Substitutions in a nanobody designed against a Lokiarchaeota MoaD/ThiS family protein

A phenylalanine in a loop, beside a hydrophobic patch of strand residues, marked the site studied on the MoaD/ThiS family protein of a Candidatus Lokiarchaeota archaeon. The binder was a 121-residue nanobody. All structures and binding effects described here were computed predictions, not experimental findings.

Target sequence: MIMKVEILYFADFKDITGKDREFLELKENTVEGLTSEILSKYNPLKNLIWDEEIKKLKGNISIVINDKLITDKNKGETELIDGDKVAFLLPFAGG

Starting nanobody: QVQLVESGGGLVQAGGSLRLSCAASGFISGNNLTWWYRQAPGKEREWVAAINGSGSDTWYADSVKGRFTISRDNAKNTVYLQMNSLKPEDTAVYYCNVLDLLSKDRMGPYWGQGTQVTVSA

Predicted complex (target, then binder):
Amino acid sequence: MIMKVEILYFADFKDITGKDREFLELKENTVEGLTSEILSKYNPLKNLIWDEEIKKLKGNISIVINDKLITDKNKGETELIDGDKVAFLLPFAGG
Amino acid sequence: QVQLVESGGGLVQAGGSLRLSCAASGFISGNNLTWWYRQAPGKEREWVAAINGSGSDTWYADSVKGRFTISRDNAKNTVYLQMNSLKPEDTAVYYCNVLDLLSKDRMGPYWGQGTQVTVSA
Repeated sequence: MIMKVEILYFADFKDITGKDREFLELKENTVEGLTSEILSKYNPLKNLIWDEEIKKLKGNISIVINDKLITDKNKGETELIDGDKVAFLLPFAGG
Repeated sequence: QVQLVESGGGLVQAGGSLRLSCAASGFISGNNLTWWYRQAPGKEREWVAAINGSGSDTWYADSVKGRFTISRDNAKNTVYLQMNSLKPEDTAVYYCNVLDLLSKDRMGPYWGQGTQVTVSA
């Protein structure tokens, strides 16, 4: 069965991708696999979510998978399953 | 459209307690994720605590573990943040957010206007 996840784009993500949401088929069924797919498709997202020094998601990025908040150090290794709905939550300045 | 109203902030001495409320107007699905974050002047926002729709899972930032407790009353569409043993570094505007990725119409993210918490030495 082909694995599909739904990524939802809020705030700056929506501005960069031009979309509210997108269904993606993943080669690797992890948050890091999802990250690789969206960064290859929308390179400017690197500035928001990617830490080039350690080659991982920035430590202050939180992930929502369905109704769960994922905040731990190994968030990139979190497994995704078919039908998961995922969003990246940004830390932001000022409000 | 859903509106969130934070309340319960105020001025309190260090070591004191406050209970913040995040009340939603309108219907919010039972699958929502609700969380608090805070922002002090000139600083970045930081998340504080989160709770899932049923209340079965809670999450806390290390800086507040053991002092803050998040809870919810779904009959009232309200999430609470009980803040004990307050410190001056807890001084900030506290905001709640609601997000539901599971409903067909996707709800949120919604956020309120915030409530000021000031902790004096």

Numbering was sequential along each chain and followed no antibody scheme. Each variant was built on the baseline, the best design up to that point.

The first substitution was Leu101Tyr in CDR3, where the leucine lay against target Leu8, Phe10, Val64 and Lys85 through Ala87. Once it was made, the predicted interaction was severely undermined, and the starting design was kept. No reliable binding mode emerged, suggesting that the larger, more polar ring fitted this mostly hydrophobic patch poorly.

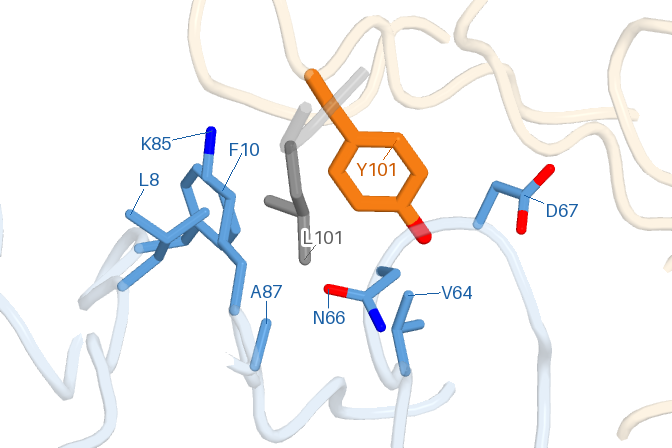
Leu101Tyr near target Leu8, Phe10 and Val64, with the old side chain gray, the new one orange and target residues blue. In every panel, a dashed line is a polar contact in that particular model; the text follows the consensus of the predictions, so the two can differ.

In Asn97Arg + Leu101Ile + Arg106His, all in CDR3, Asn97 had lacked a steady partner, Leu101 had covered the hydrophobic patch and Arg106 had touched target Leu8. The combination greatly boosted predicted affinity and became the baseline. Arg97 met target Leu89 and hydrogen-bonded to the Leu90 backbone, Ile101 kept the patch and added target Asn66, and His106 touched target Leu8 and Phe10. Arginine's reach plausibly supplied a new anchor, although the individual contributions were not separated.

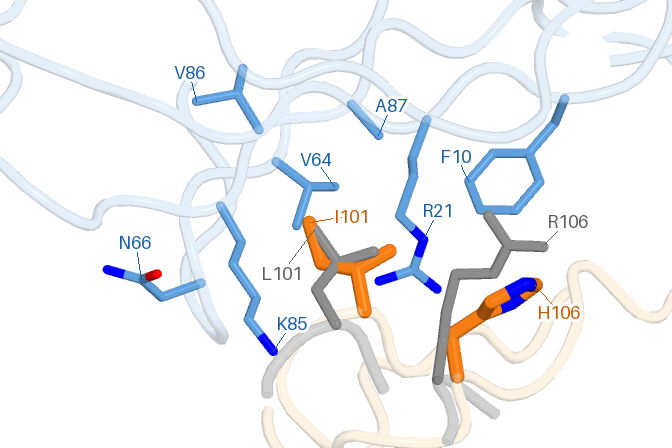
Leu101Ile and Arg106His near target Phe10, Arg21, Val64 and Asn66.

Leu102Asp replaced a CDR3 leucine that rested on target Asn66 and Asp67 and hydrogen-bonded through its backbone to Lys85. The variant showed sharply reduced predicted binding and was discarded. Asp102 formed a salt bridge with target Lys85, while Ile101 left target Leu8 and Phe10. The charge pair may not have repaid the rearrangement in this background, though the contacts did not settle the cause.

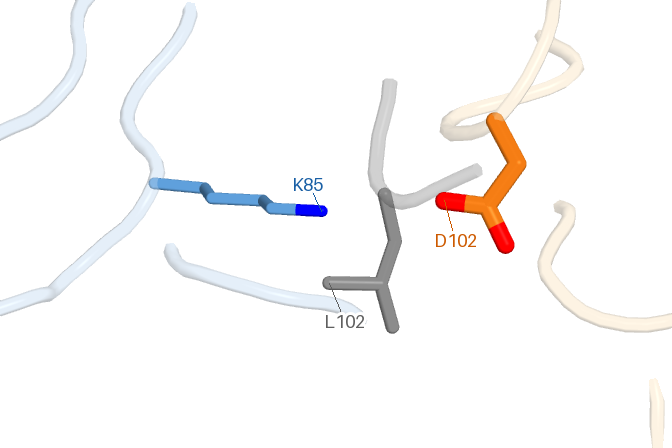
Leu102Asp and target Lys85, with the old binder overlaid on the new pose.

Leu33Lys + Ser103Leu + Gly108Arg changed a CDR1 leucine lying on target Val64 and Asp67, and CDR3 residues that grazed target Lys85 and Phe10, respectively. With these in place, modelled engagement was far worse than for the baseline, which stood. The binder could not be placed reliably. A charge beside target Val64 was one possible cause.

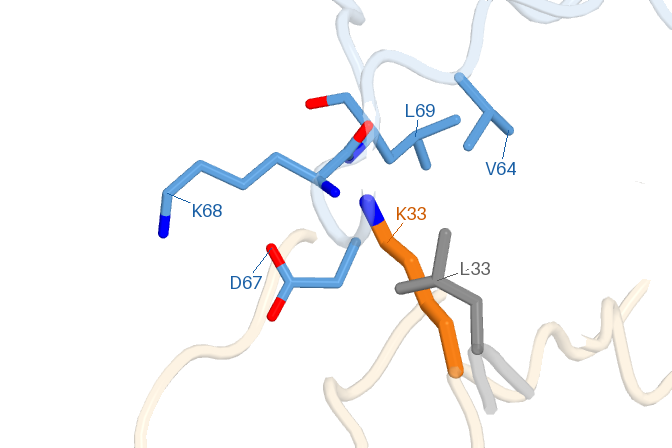
Leu33Lys near target Val64, Asp67 and Leu69, with the variant overlaid on the earlier pose.

Pro109Asp replaced a CDR3 proline that lay against target Phe10. Bearing this substitution, the binder was predicted to bind more strongly, and it became the baseline. Aspartate kept the Phe10 contact, while binder Leu99, Leu102 and Met107 gained packing on target Val64, Lys85 and Leu8, respectively, and His106 left target Leu8 and Phe10. No new salt bridge appeared, so removing the rigid proline may have let the loop settle differently.

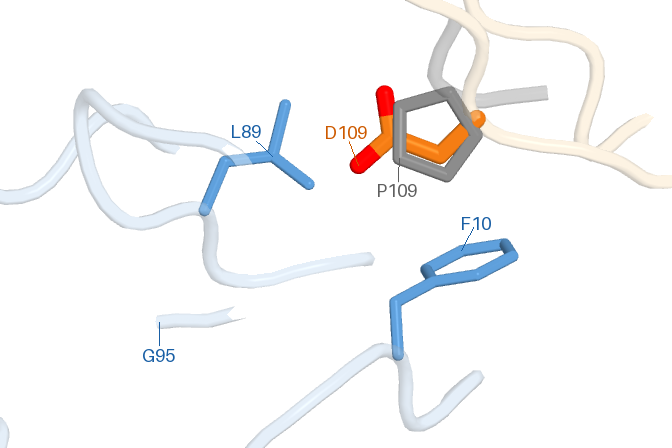
Pro109Asp near target Phe10 and Leu89.

Leu33Ile + Leu99Phe + Ile101Trp altered aliphatic contacts in CDR1 and CDR3. Leu33 had touched target Val64, Asp67 and Lys68, Leu99 target Phe10, Val64 and Leu89, and Ile101 the patch around target Leu8 and Ala87. Once these changes were made, the computed interaction was greatly weakened, and none was kept. Ile33 and Phe99 broadened their contacts, but Trp101 lost target Phe10, Val86 and Ala87, and Leu102 lost packing on target Asn66 and Lys85. The bulky rings may have displaced CDR3.

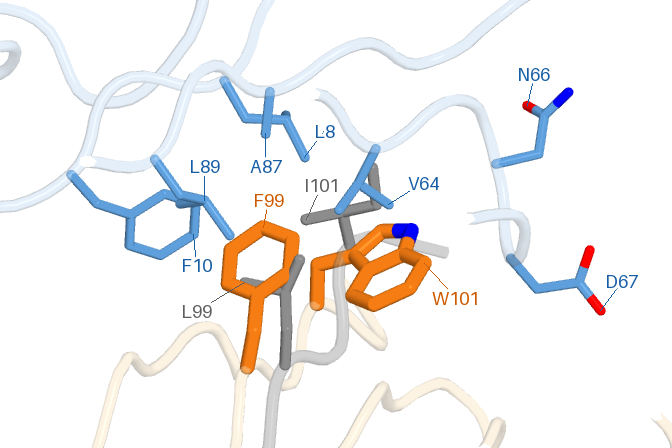
Ile101Trp and Leu99Phe near target Leu8, Phe10, Val64 and Leu89.

Ile101Thr + Gly108Ile changed the same isoleucine and the glycine that skimmed target Phe10. The pair severely compromised predicted affinity and was dropped. Thr101 only brushed target Asp67, and Ile108 found no lasting partner. A small polar residue probably covered the hydrophobic patch poorly, although losing glycine's flexibility could also have mattered.

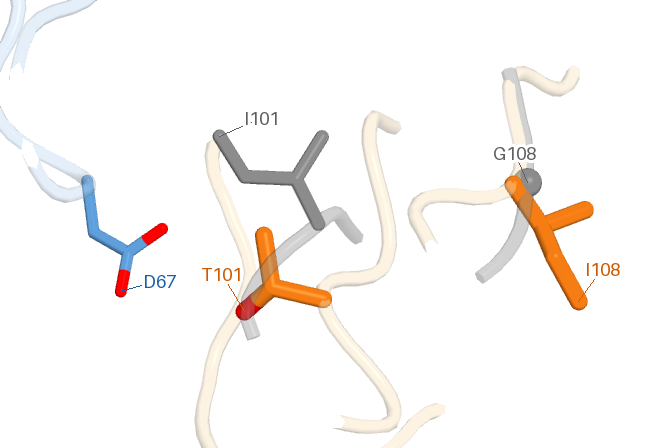
Ile101Thr and Gly108Ile with target Asp67, the old binder overlaid on the new pose.

In Asn52Tyr + Leu102Phe + Met107Phe, the CDR2 asparagine had grazed target Asp67, Leu102 had contacted target Asn66, Asp67 and Lys85, and CDR3 Met107 had rested on target Leu8 and Arg21. The variant showed greatly reduced predicted binding and was set aside. No dependable complex was obtained, perhaps because the added rings crowded these largely polar margins.

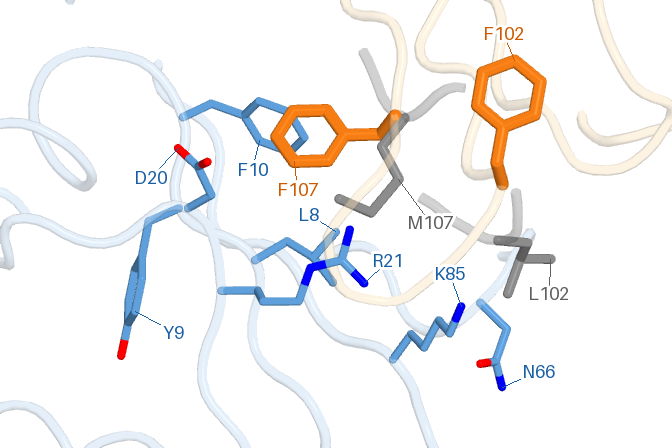
Leu102Phe and Met107Phe near target Leu8, Arg21, Asn66 and Lys85, with the variant overlaid on the earlier pose.

Leu102Asp + Met107Glu put acids in place of the leucine beside target Lys85 and the methionine on target Leu8 and Arg21. Predicted binding improved over the baseline, and both were carried forward. Asp102 formed a salt bridge with target Lys85, whereas Glu107 made no persistent contact. Binder Asn52 gained a hydrogen bond to target Asp67, and the Ser103 backbone gained one to target Arg21, while Ile101 loosened its packing. Since Leu102Asp alone had been unfavorable, its effect apparently depended on Glu107, the intervening Pro109Asp, or both.

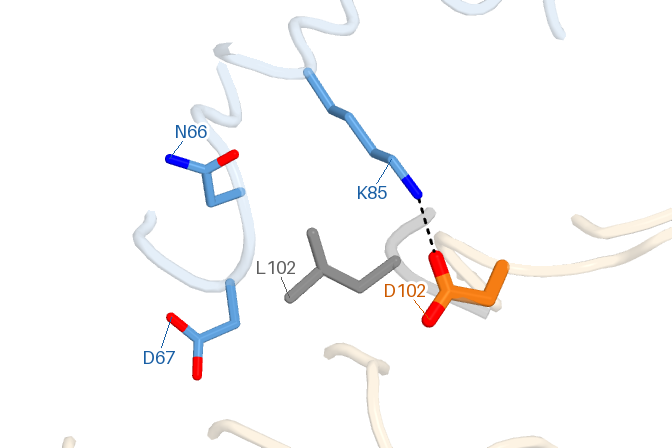
Leu102Asp near target Asn66, Asp67 and Lys85.

Arg97Gly removed the side chain that lay on target Leu89 and bonded to the Leu90 backbone. With glycine in place, the target was engaged far worse in the model, so arginine stayed. Gly97 held no steady contact, and binder Trp35 and Trp59 lost target Val64 and Thr71, respectively. This single substitution supported an anchoring role for arginine, although glycine may also have loosened the base of CDR3.

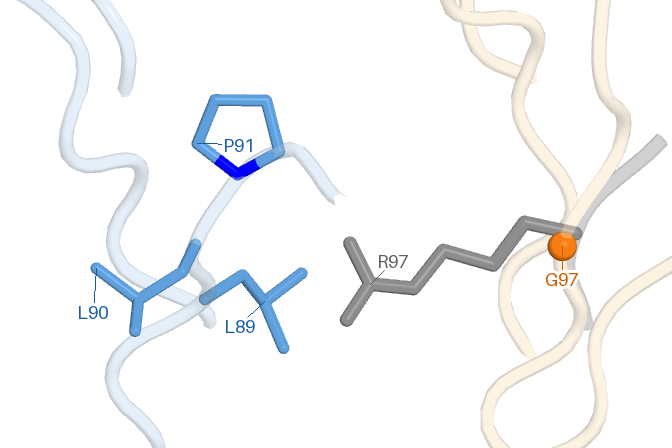
Arg97Gly near target Leu89, Leu90 and Pro91.

Asp102Ile + His106Asn replaced the partner of target Lys85 and a histidine that by then packed against and hydrogen-bonded to target Lys14 and Asp20. Bearing these substitutions, the binder was expected to bind less strongly and was not retained. Asn106 hydrogen-bonded to target Arg21 and the Asp20 backbone, but Ile102 had no stable partner, and the bonds from binder Asn52 and Ser103 disappeared. These losses, with that of the salt bridge, probably outweighed the gains.

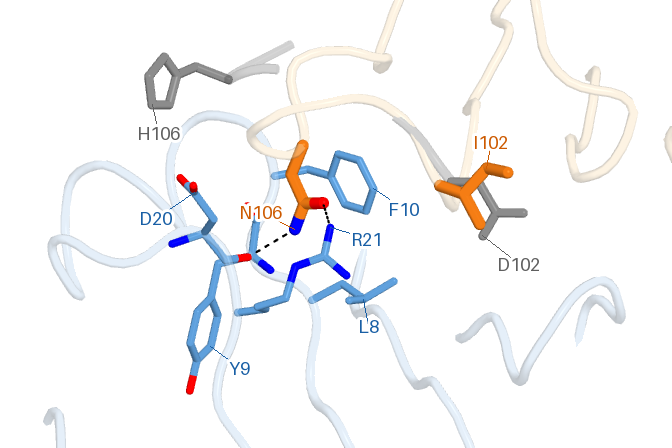
His106Asn and Asp102Ile with target Phe10, Asp20 and Arg21, the old binder overlaid on the new pose.

In Ala50Met + Gly108Phe + Asp109Gln, the CDR2 alanine had lightly touched target Leu69, while Gly108 had skimmed target Phe10 and Asp109 had rested on it. Once the substitutions were made, the predicted interaction was badly undermined, and the baseline stood. No credible pose remained, possibly because positions 50 and 108 lacked room for large side chains.

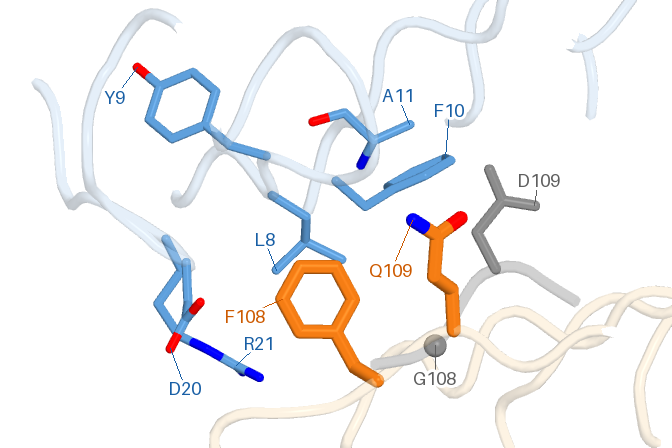
Asp109Gln and Gly108Phe near target Leu8, Phe10 and Asp20.

Leu33Tyr + Ile101Leu + Asp105Thr changed the leucine on target Val64 and Asp67, an isoleucine now only brushing the hydrophobic patch, and a CDR3 aspartate grazing target Asp20. The set heavily compromised computed affinity and was rejected. The binding mode was uncertain. Because leucine had fitted position 101 in the starting design, the tyrosine or threonine seemed the likelier cause.

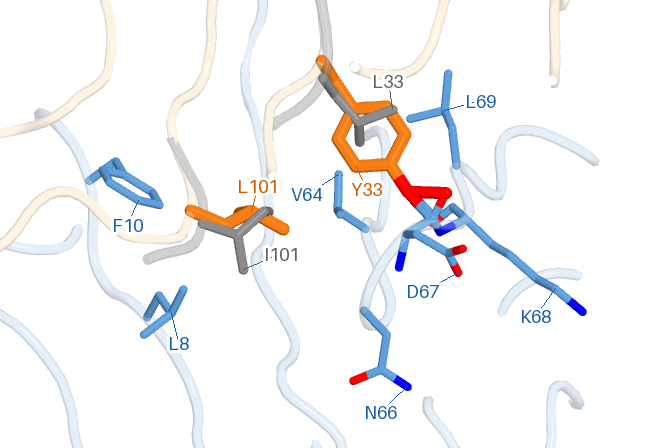
Leu33Tyr and Ile101Leu near target Phe10, Val64 and Asp67.

Leu33Phe + Ala50Ser + Asp109Tyr altered the contacts with target Val64 and Asp67, the light touch on Leu69 and the packing on Phe10, respectively. The variant showed much reduced binding in the prediction and was discarded. It had no well-defined placement, again consistent with crowding by a ring at position 33, though that change was not isolated.

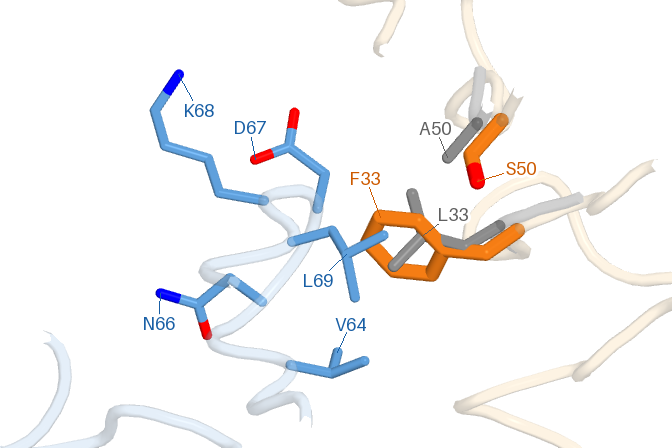
Leu33Phe and Ala50Ser near target Val64, Asp67 and Leu69.

His106Tyr exchanged the histidine that engaged target Lys14 and Asp20. Predicted binding held about steady against the baseline, which was kept. Tyrosine still lay against target Lys14 but lost the hydrogen bonds and the Asp20 contact, suggesting that those added little net benefit.

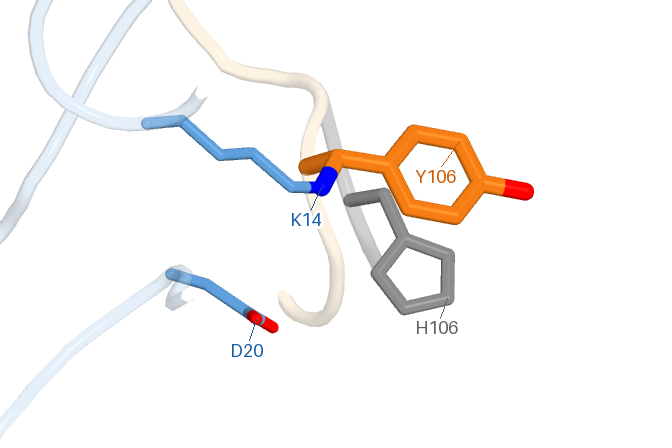
His106Tyr near target Lys14 and Asp20.

Leu33Ile + Arg97Asn + Asp102Ile changed the residues contacting target Val64 and Asp67, Leu89 and Leu90, and Lys85, respectively. With these in place, predicted engagement was far poorer, and none was adopted. No reliable complex was found. Removing both the arginine anchor and the salt bridge was a plausible explanation.

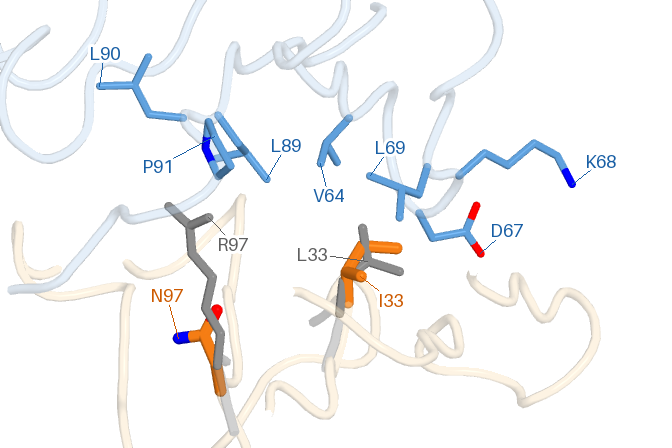
Leu33Ile and Arg97Asn near target Val64, Asp67, Leu89 and Leu90.

Asn52Phe replaced the CDR2 amide that touched and hydrogen-bonded to target Asp67. Bearing this substitution, the binder was predicted to bind far less strongly, and asparagine was kept. The pose was unresolved. A phenyl ring, bulkier and unable to donate that bond, probably suited the acidic loop residue poorly.

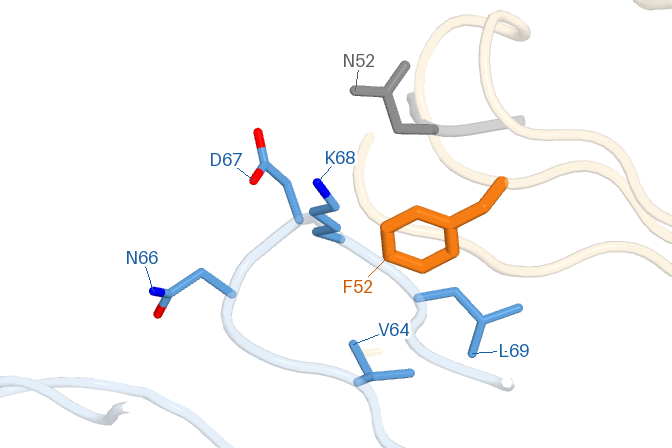
Asn52Phe near target Asn66, Asp67 and Lys68.

The best design overall carried Asn97Arg + Leu101Ile + Leu102Asp + Arg106His + Met107Glu + Pro109Asp. It had a confidently modelled interface and was predicted to bind far better than the starting nanobody.

Final sequence: QVQLVESGGGLVQAGGSLRLSCAASGFISGNNLTWWYRQAPGKEREWVAAINGSGSDTWYADSVKGRFTISRDNAKNTVYLQMNSLKPEDTAVYYCRVLDIDSKDHEGDYWGQGTQVTVSA

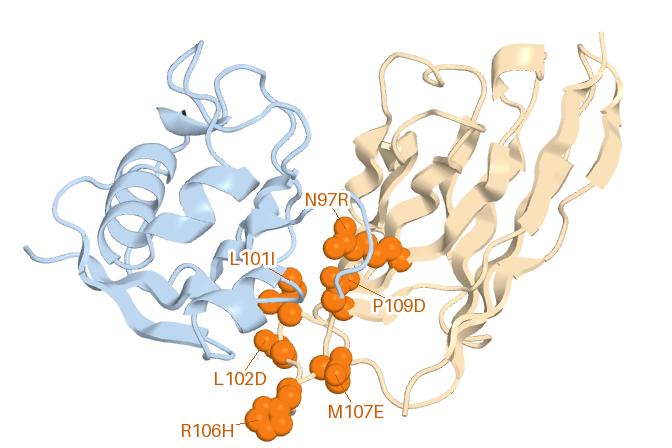
The final complex, with the target pale blue, the binder pale orange and side chains differing from the start as orange spheres.

The predictions favored a hydrophobic center with polar anchors around it. Binder Leu33 and Leu99 covered target Val64, Phe10 and Leu89, and a medium aliphatic side chain was preferred at position 101, even though its final contacts were light. Binder Trp35, Trp47 and Trp59 surrounded target Leu69, Trp111 lay on target Pro91 through Ala93, and Asp57 paired with target Lys68, but none of these was varied.

Among the polar anchors, single substitutions best supported Arg97, which reached the backbone of target Leu90, and Asn52, which bonded to target Asp67. Aspartate was preferred to proline at binder position 109, and Asp102 opposite target Lys85 was favored only alongside Glu107 and Asp109. Position 106 accepted histidine or tyrosine. The predictions argued against removing Arg97 or placing aromatic rings at binder positions 52 and 101. Less certainly, because these came only in combinations, they also disfavored charge or bulk at position 33, a small polar residue at 101 and large side chains at 108.